Client: The target is a response regulator from Bradyrhizobium: MTLSIFLVEDEAVIRMMIADMVESLGHQIAAEAGDIDPALELARSAAFDFAIIDMNLHGLMSFPIADAIAARHIPFIFASGYDSARAADRHQKVLVLQKPFTIDRLQSAIHEAVQAQRN

The starting nanobody, numbered sequentially, is: EVQLVESGGGLVQPGGSLRLSCAASGYTFNFKVMGWYRQAPGKGREFVAAIKNDGRTEYADSVKGRFTISRDNSKNTVYLQMNSLRAEDTAVYYCAAVSQGGGPSLYWGQGTQVTVSS

Consultant: Every structure here, and every gain, loss or tie in binding, is computed rather than measured.

Client: The first candidate gives the nanobody arginine in place of Lys52 and tyrosine in place of Gln100. What happens?

Consultant: It is predicted to bind more tightly and becomes the baseline, the design to build on. In CDR2, Lys52 lies against target Met16 and forms a salt bridge with Asp20; arginine's broader charged group reaches target Glu23 as well. In CDR3, Gln100 only grazes target Met17, whereas the tyrosine ring rests on Met17 and Met21. Either change could be responsible.

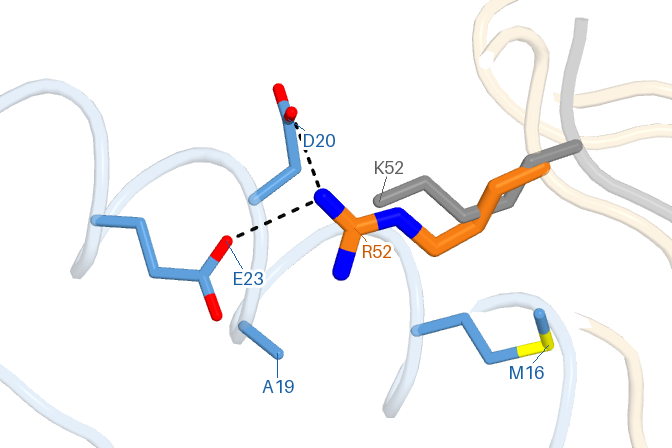
Arginine (orange) in place of Lys52 (gray), with target Met16, Ala19, Asp20 and Glu23 (blue). Throughout, dashed lines are the polar contacts of just the one model drawn; the text counts only contacts that most of the models share.

Client: What about isoleucine in place of Val33, with arginine in place of Gly101?

Consultant: That pair is predicted to bind more weakly, so the baseline stands. Either side chain at CDR1 position 33 sits against target Val13, Met16 and Met17, and neither residue at CDR3 position 101 makes lasting contact. The contacts leave the loss unexplained.

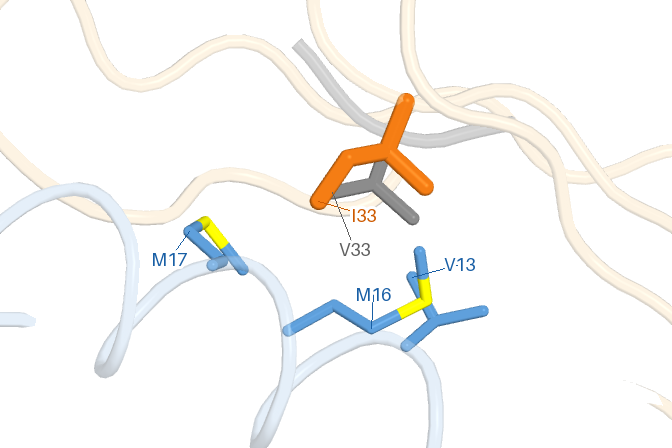
Isoleucine in place of Val33, with target Val13, Met16 and Met17.

Client: And glutamate in place of Val33, with tyrosine in place of Glu58?

Consultant: This candidate is predicted to bind far more weakly and is dropped. It cannot be placed reliably on the target, so only the old contacts offer clues. Glutamate would bring a charge into valine's hydrophobic patch, and tyrosine would give up the salt bridge from Glu58, in CDR2, to target Arg15.

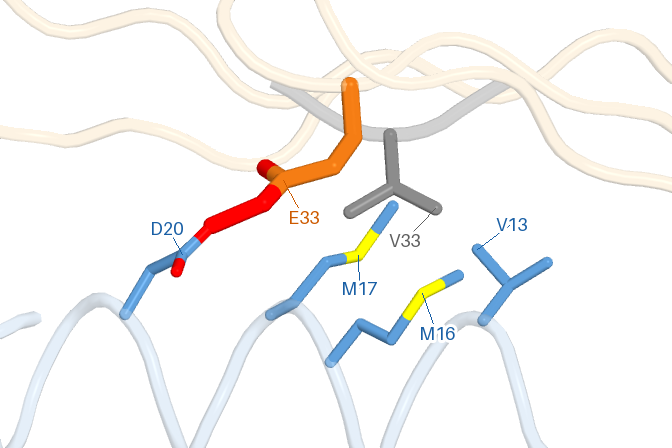
Glutamate in place of Val33, with target Val13, Met16, Met17 and Asp20.

Client: How does lysine in place of Arg52 fare alongside tryptophan in place of Glu58?

Consultant: Predicted binding is weaker, and neither is kept. Lysine pairs with target Asp20 but loses Glu23. Tryptophan leans on target Met16 and avoids a like charge near Glu32, but forfeits the bridge to Arg15. Framework Tyr37 gains hydrogen bonds to the target backbone, yet the lost charge pairs may matter more.

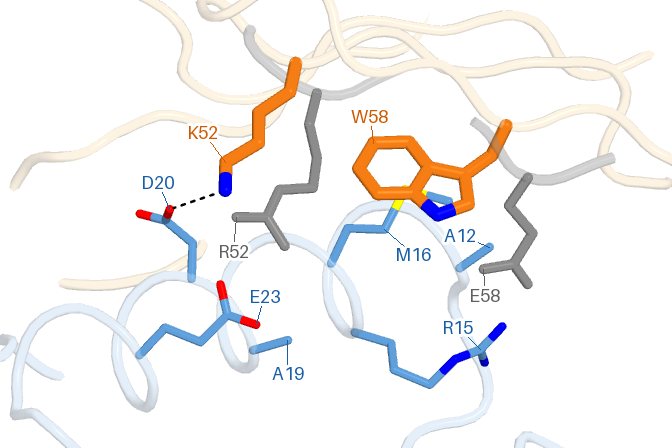
Lysine in place of Arg52 and tryptophan in place of Glu58, with target Arg15, Met16, Asp20 and Glu23.

Client: What comes of serine in place of Thr28 and asparagine in place of Lys32?

Consultant: With these CDR1 changes the nanobody is predicted to bind more tightly, and both enter the baseline. Position 28 has no stable contact either way. Lys32 lies against target Met17, while the shorter asparagine just brushes Asp20. Nanobody Tyr100 gains contact with target Ile103, though nanobody Pro104 leaves Met17 and Met21. The loops may settle differently, but the cause is unclear.

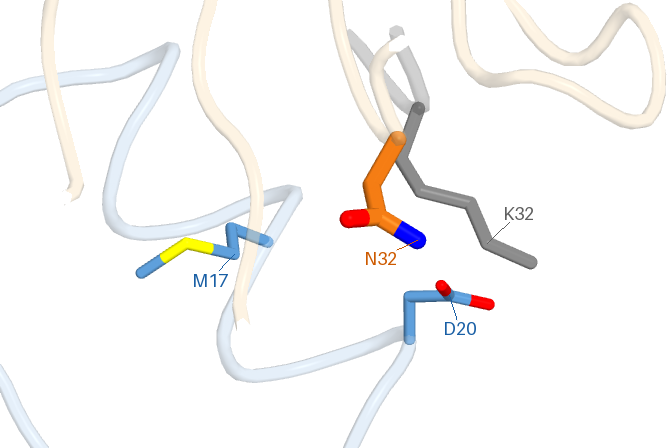
Asparagine in place of Lys32, with target Met17 and Asp20.

Client: Suppose the only change is isoleucine in place of Val33?

Consultant: It is predicted to bind more weakly, so valine stays. Isoleucine meets the same target residues, but nanobody Arg52 loses its bridge to target Glu23, and Tyr100 loses target Ile103. The extra carbon may nudge the partners out of their closest fit.

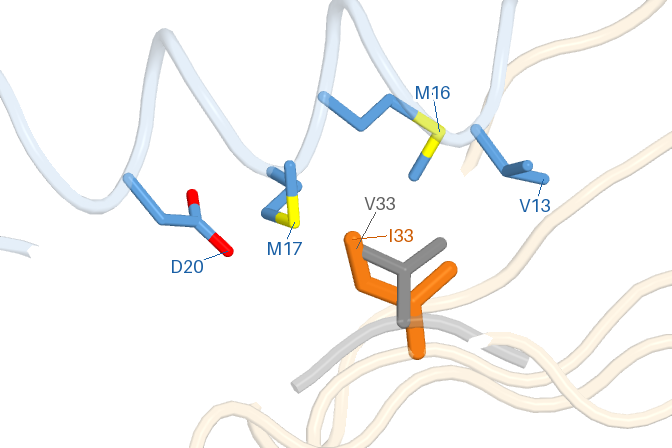
Isoleucine in place of Val33, beside target Val13, Met16, Met17 and Asp20.

Client: What about isoleucine in place of Thr57?

Consultant: Predicted binding is about the same, and the baseline keeps threonine. This CDR2 position only skims target Met16 in both versions, so a greasier side chain probably has little to cover.

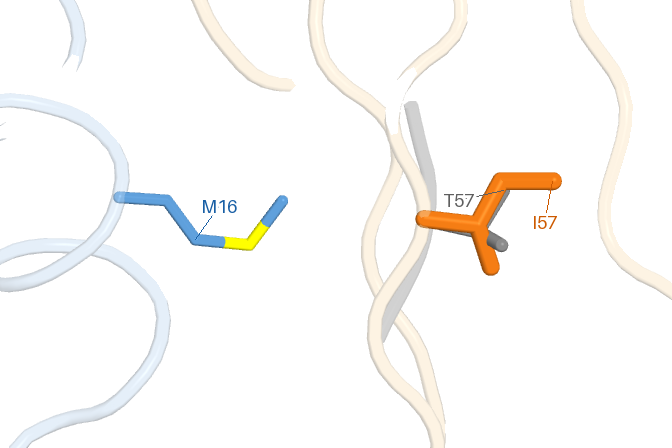
Isoleucine in place of Thr57, with target Met16.

Client: And glutamine in place of Ile51?

Consultant: The candidate is predicted to bind about as tightly as the baseline and is not adopted. Hydrophobic or polar, this CDR2 residue hardly reaches target Met16, which may explain the indifference.

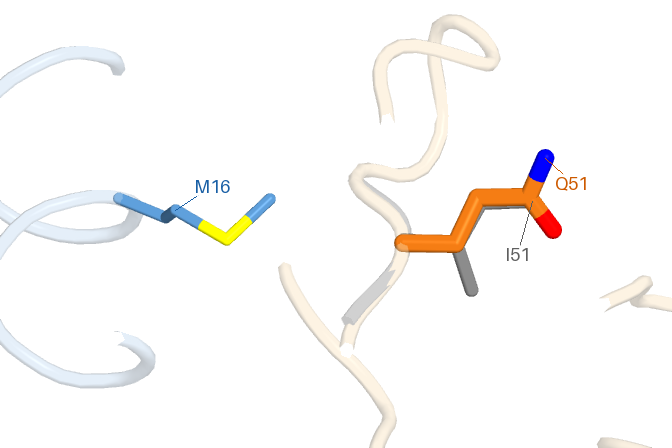
Glutamine in place of Ile51, with target Met16.

Client: How about methionine in place of Val33, plus leucine in place of Glu58?

Consultant: Far weaker binding is predicted, and both are discarded. No dependable arrangement of the complex emerges. Methionine may be too long for valine's spot against target Val13, Met16 and Met17, and leucine cannot pair with target Arg15. Their effects cannot be separated.

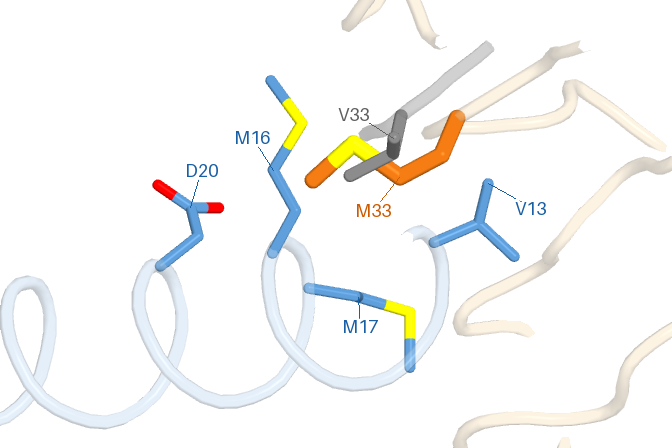
Methionine in place of Val33, with target Val13, Met16, Met17 and Asp20.

Client: What does isoleucine in place of Val98 do?

Consultant: It leaves predicted binding essentially unchanged, so the baseline holds. Both side chains at this CDR3 position rest on target Val13 and Met17. There seems to be room for another carbon, but no reward for it.

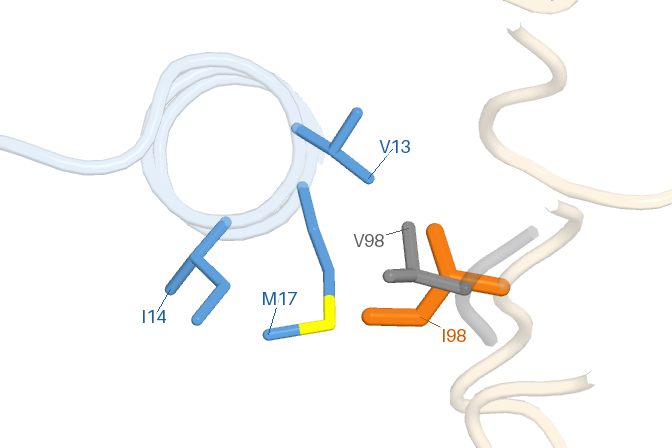
Isoleucine in place of Val98, with target Val13, Ile14 and Met17.

Client: And methionine in place of Val98, together with leucine in place of Ser99?

Consultant: That candidate is predicted to bind more weakly and is set aside. Methionine keeps valine's contacts with target Val13 and Met17, and leucine, like serine, scarcely meets Met17. Nothing in those contacts shows which change costs more, or why.

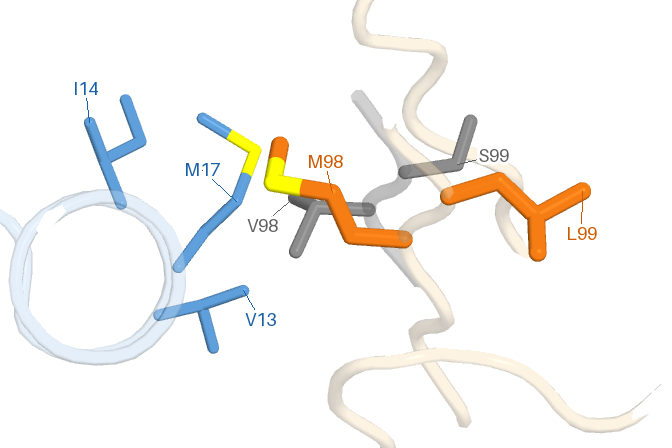
Methionine in place of Val98 and leucine in place of Ser99, with target Val13, Ile14 and Met17.

Client: What happens with tyrosine in place of Ala50 and methionine in place of Tyr100?

Consultant: The nanobody is predicted to bind far more weakly, and the baseline stays. The new complex is too uncertain to read. In the baseline, little Ala50 in CDR2 sits against target Met16, where a ring might not fit. Tyr100 lies across target Met17, Asp20, Met21 and Ile103 and hydrogen-bonds to Asp20 and Ser24; methionine lacks both its ring and its hydroxyl. Either change could do the damage.

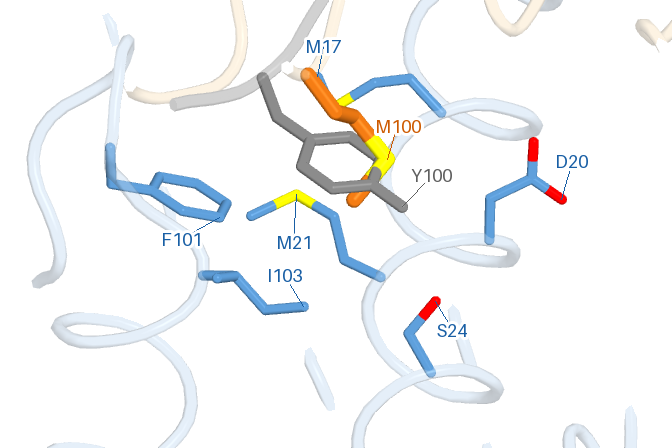
Methionine in place of Tyr100, with target Met17, Asp20, Met21, Ser24, Phe101 and Ile103.

Client: What about leucine in place of the nanobody's Gly103?

Consultant: This one is predicted to bind more tightly and becomes the baseline. Glycine has no lasting hold on the target, whereas leucine reaches from CDR3 onto target Pro100, and neighboring Pro104 regains target Met17. As the sole change, leucine earns the credit, probably by burying more hydrophobic surface.

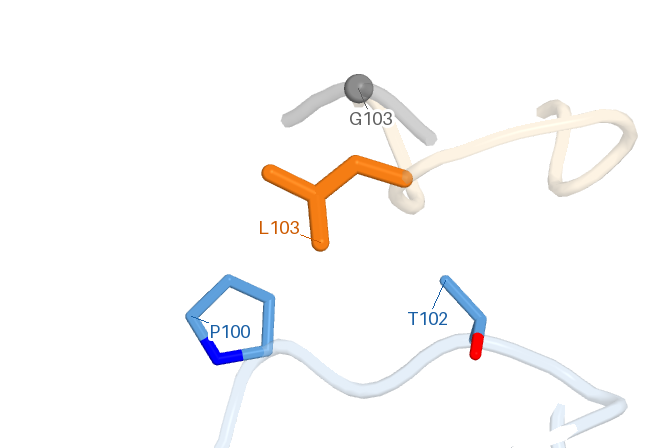
Leucine in place of Gly103, with target Pro100 and Thr102.

Client: How do glycine in place of Phe29 and isoleucine in place of Val33 fare?

Consultant: Together they weaken predicted binding, so neither is retained. Position 29 in CDR1 has no consistent target contact before or after, and position 33 keeps its partners. However, the hydrogen bonds from nanobody Asn32 to target Asp20 and from Tyr100 to target Ser24 disappear. Crowding by isoleucine or a looser loop could be responsible.

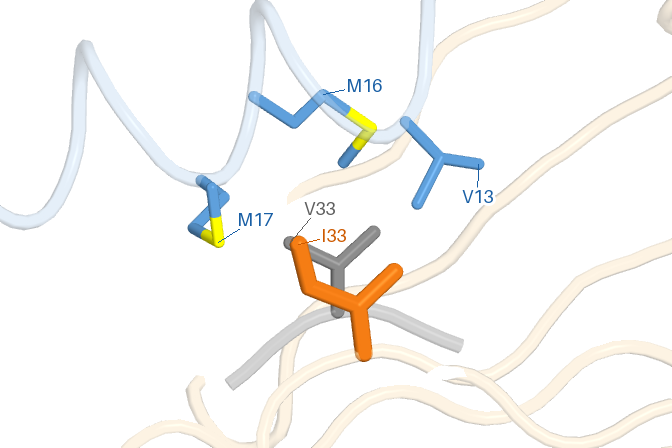
Isoleucine in place of Val33, near target Val13, Met16 and Met17.

Client: And isoleucine in place of Val33 alone, on this baseline?

Consultant: Again it is predicted to bind more weakly, and valine remains. Its own partners are the same, but nanobody Asn32 loses its bond to target Asp20, and Val98 loses target Met17. New contacts from nanobody Phe47 to target Val13 and from Leu103 to target Phe101 apparently do not compensate. This suggests a site sized for valine.

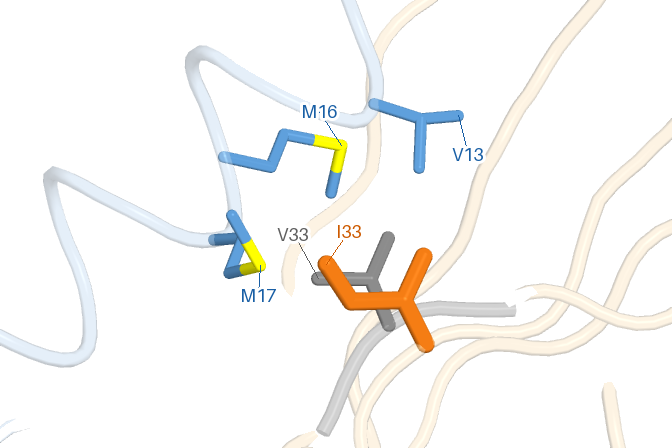
Isoleucine in place of Val33, shown with target Val13, Met16 and Met17.

Client: What about alanine in place of Thr57, with leucine in place of Val98?

Consultant: Predicted binding is roughly level, so the baseline is unchanged. Position 57 still only grazes target Met16, and leucine covers Val13 and Met17 as valine does. Nanobody Leu103 picks up target Phe101, while Asn32 loses its bond to target Asp20 and Val33 loses target Met17, perhaps an even trade.

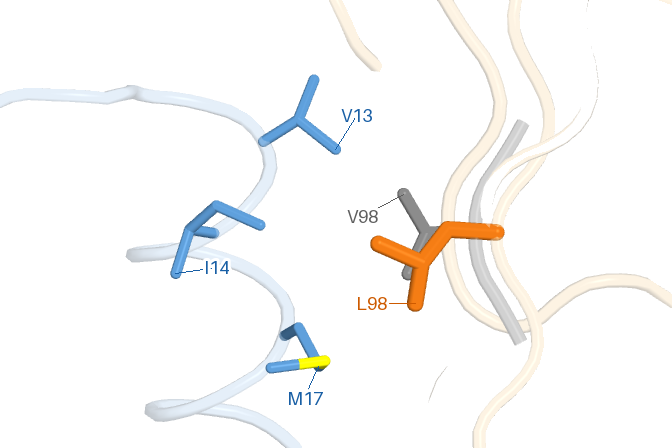
Leucine in place of Val98, with target Val13, Ile14 and Met17.

Client: And leucine in place of Val98 by itself?

Consultant: It is predicted to bind about equally well and is not carried forward. Contact with target Val13 and Met17 persists. Nanobody Leu103 again gains target Phe101, which may offset the lost hydrogen bonds from Asn32 to target Asp20 and from Tyr100 to target Ser24.

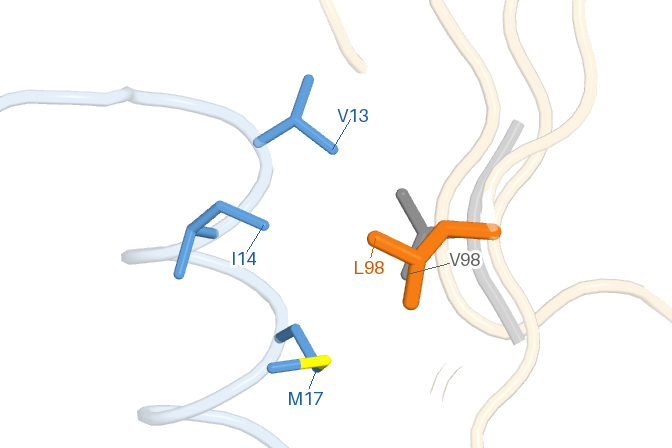
Leucine in place of Val98, beside target Val13, Ile14 and Met17.

Client: Which design comes out best overall?

Consultant: The baseline carrying Ser28, Asn32, Arg52, Tyr100 and Leu103: EVQLVESGGGLVQPGGSLRLSCAASGYSFNFNVMGWYRQAPGKGREFVAAIRNDGRTEYADSVKGRFTISRDNSKNTVYLQMNSLRAEDTAVYYCAAVSYGGLPSLYWGQGTQVTVSS

It is predicted to bind far more tightly than the starting nanobody, with moderate confidence in the modelled interface.

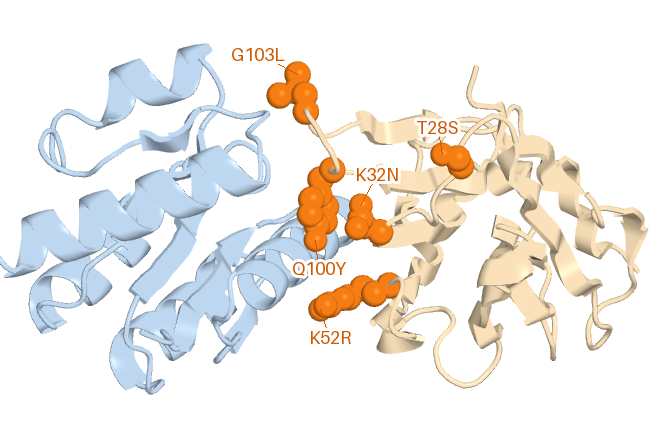
The whole final complex, with the target pale blue, the nanobody pale orange and the side chains that differ from the start as orange spheres.

Client: So what does this target want from a binder?

Consultant: The predictions favor a close hydrophobic fit over the target's helical Val13, Met16 and Met17, supplied by nanobody Val33, Ala50 and Val98. Position 33 prefers valine even to isoleucine, while 98 accepts isoleucine or leucine without gain. Leucine at 103 extends the coverage to target Pro100, and nanobody Pro104 meets target Phe101.

Around that patch, they favor matching polar groups: Arg52 facing target Asp20 and Glu23, Glu58 facing target Arg15, Tyr37 bonding to target Glu11, and Tyr100 covering the methionines while bonding to target Asp20 and Ser24. None of these is changed alone, so their individual worth is inferred. Positions 51 and 57 appear to offer little. The predictions argue against extra bulk at 33 and, less certainly because the changes come in pairs, against a charge there, a large ring at 50, or giving up Tyr100 or the salt bridges.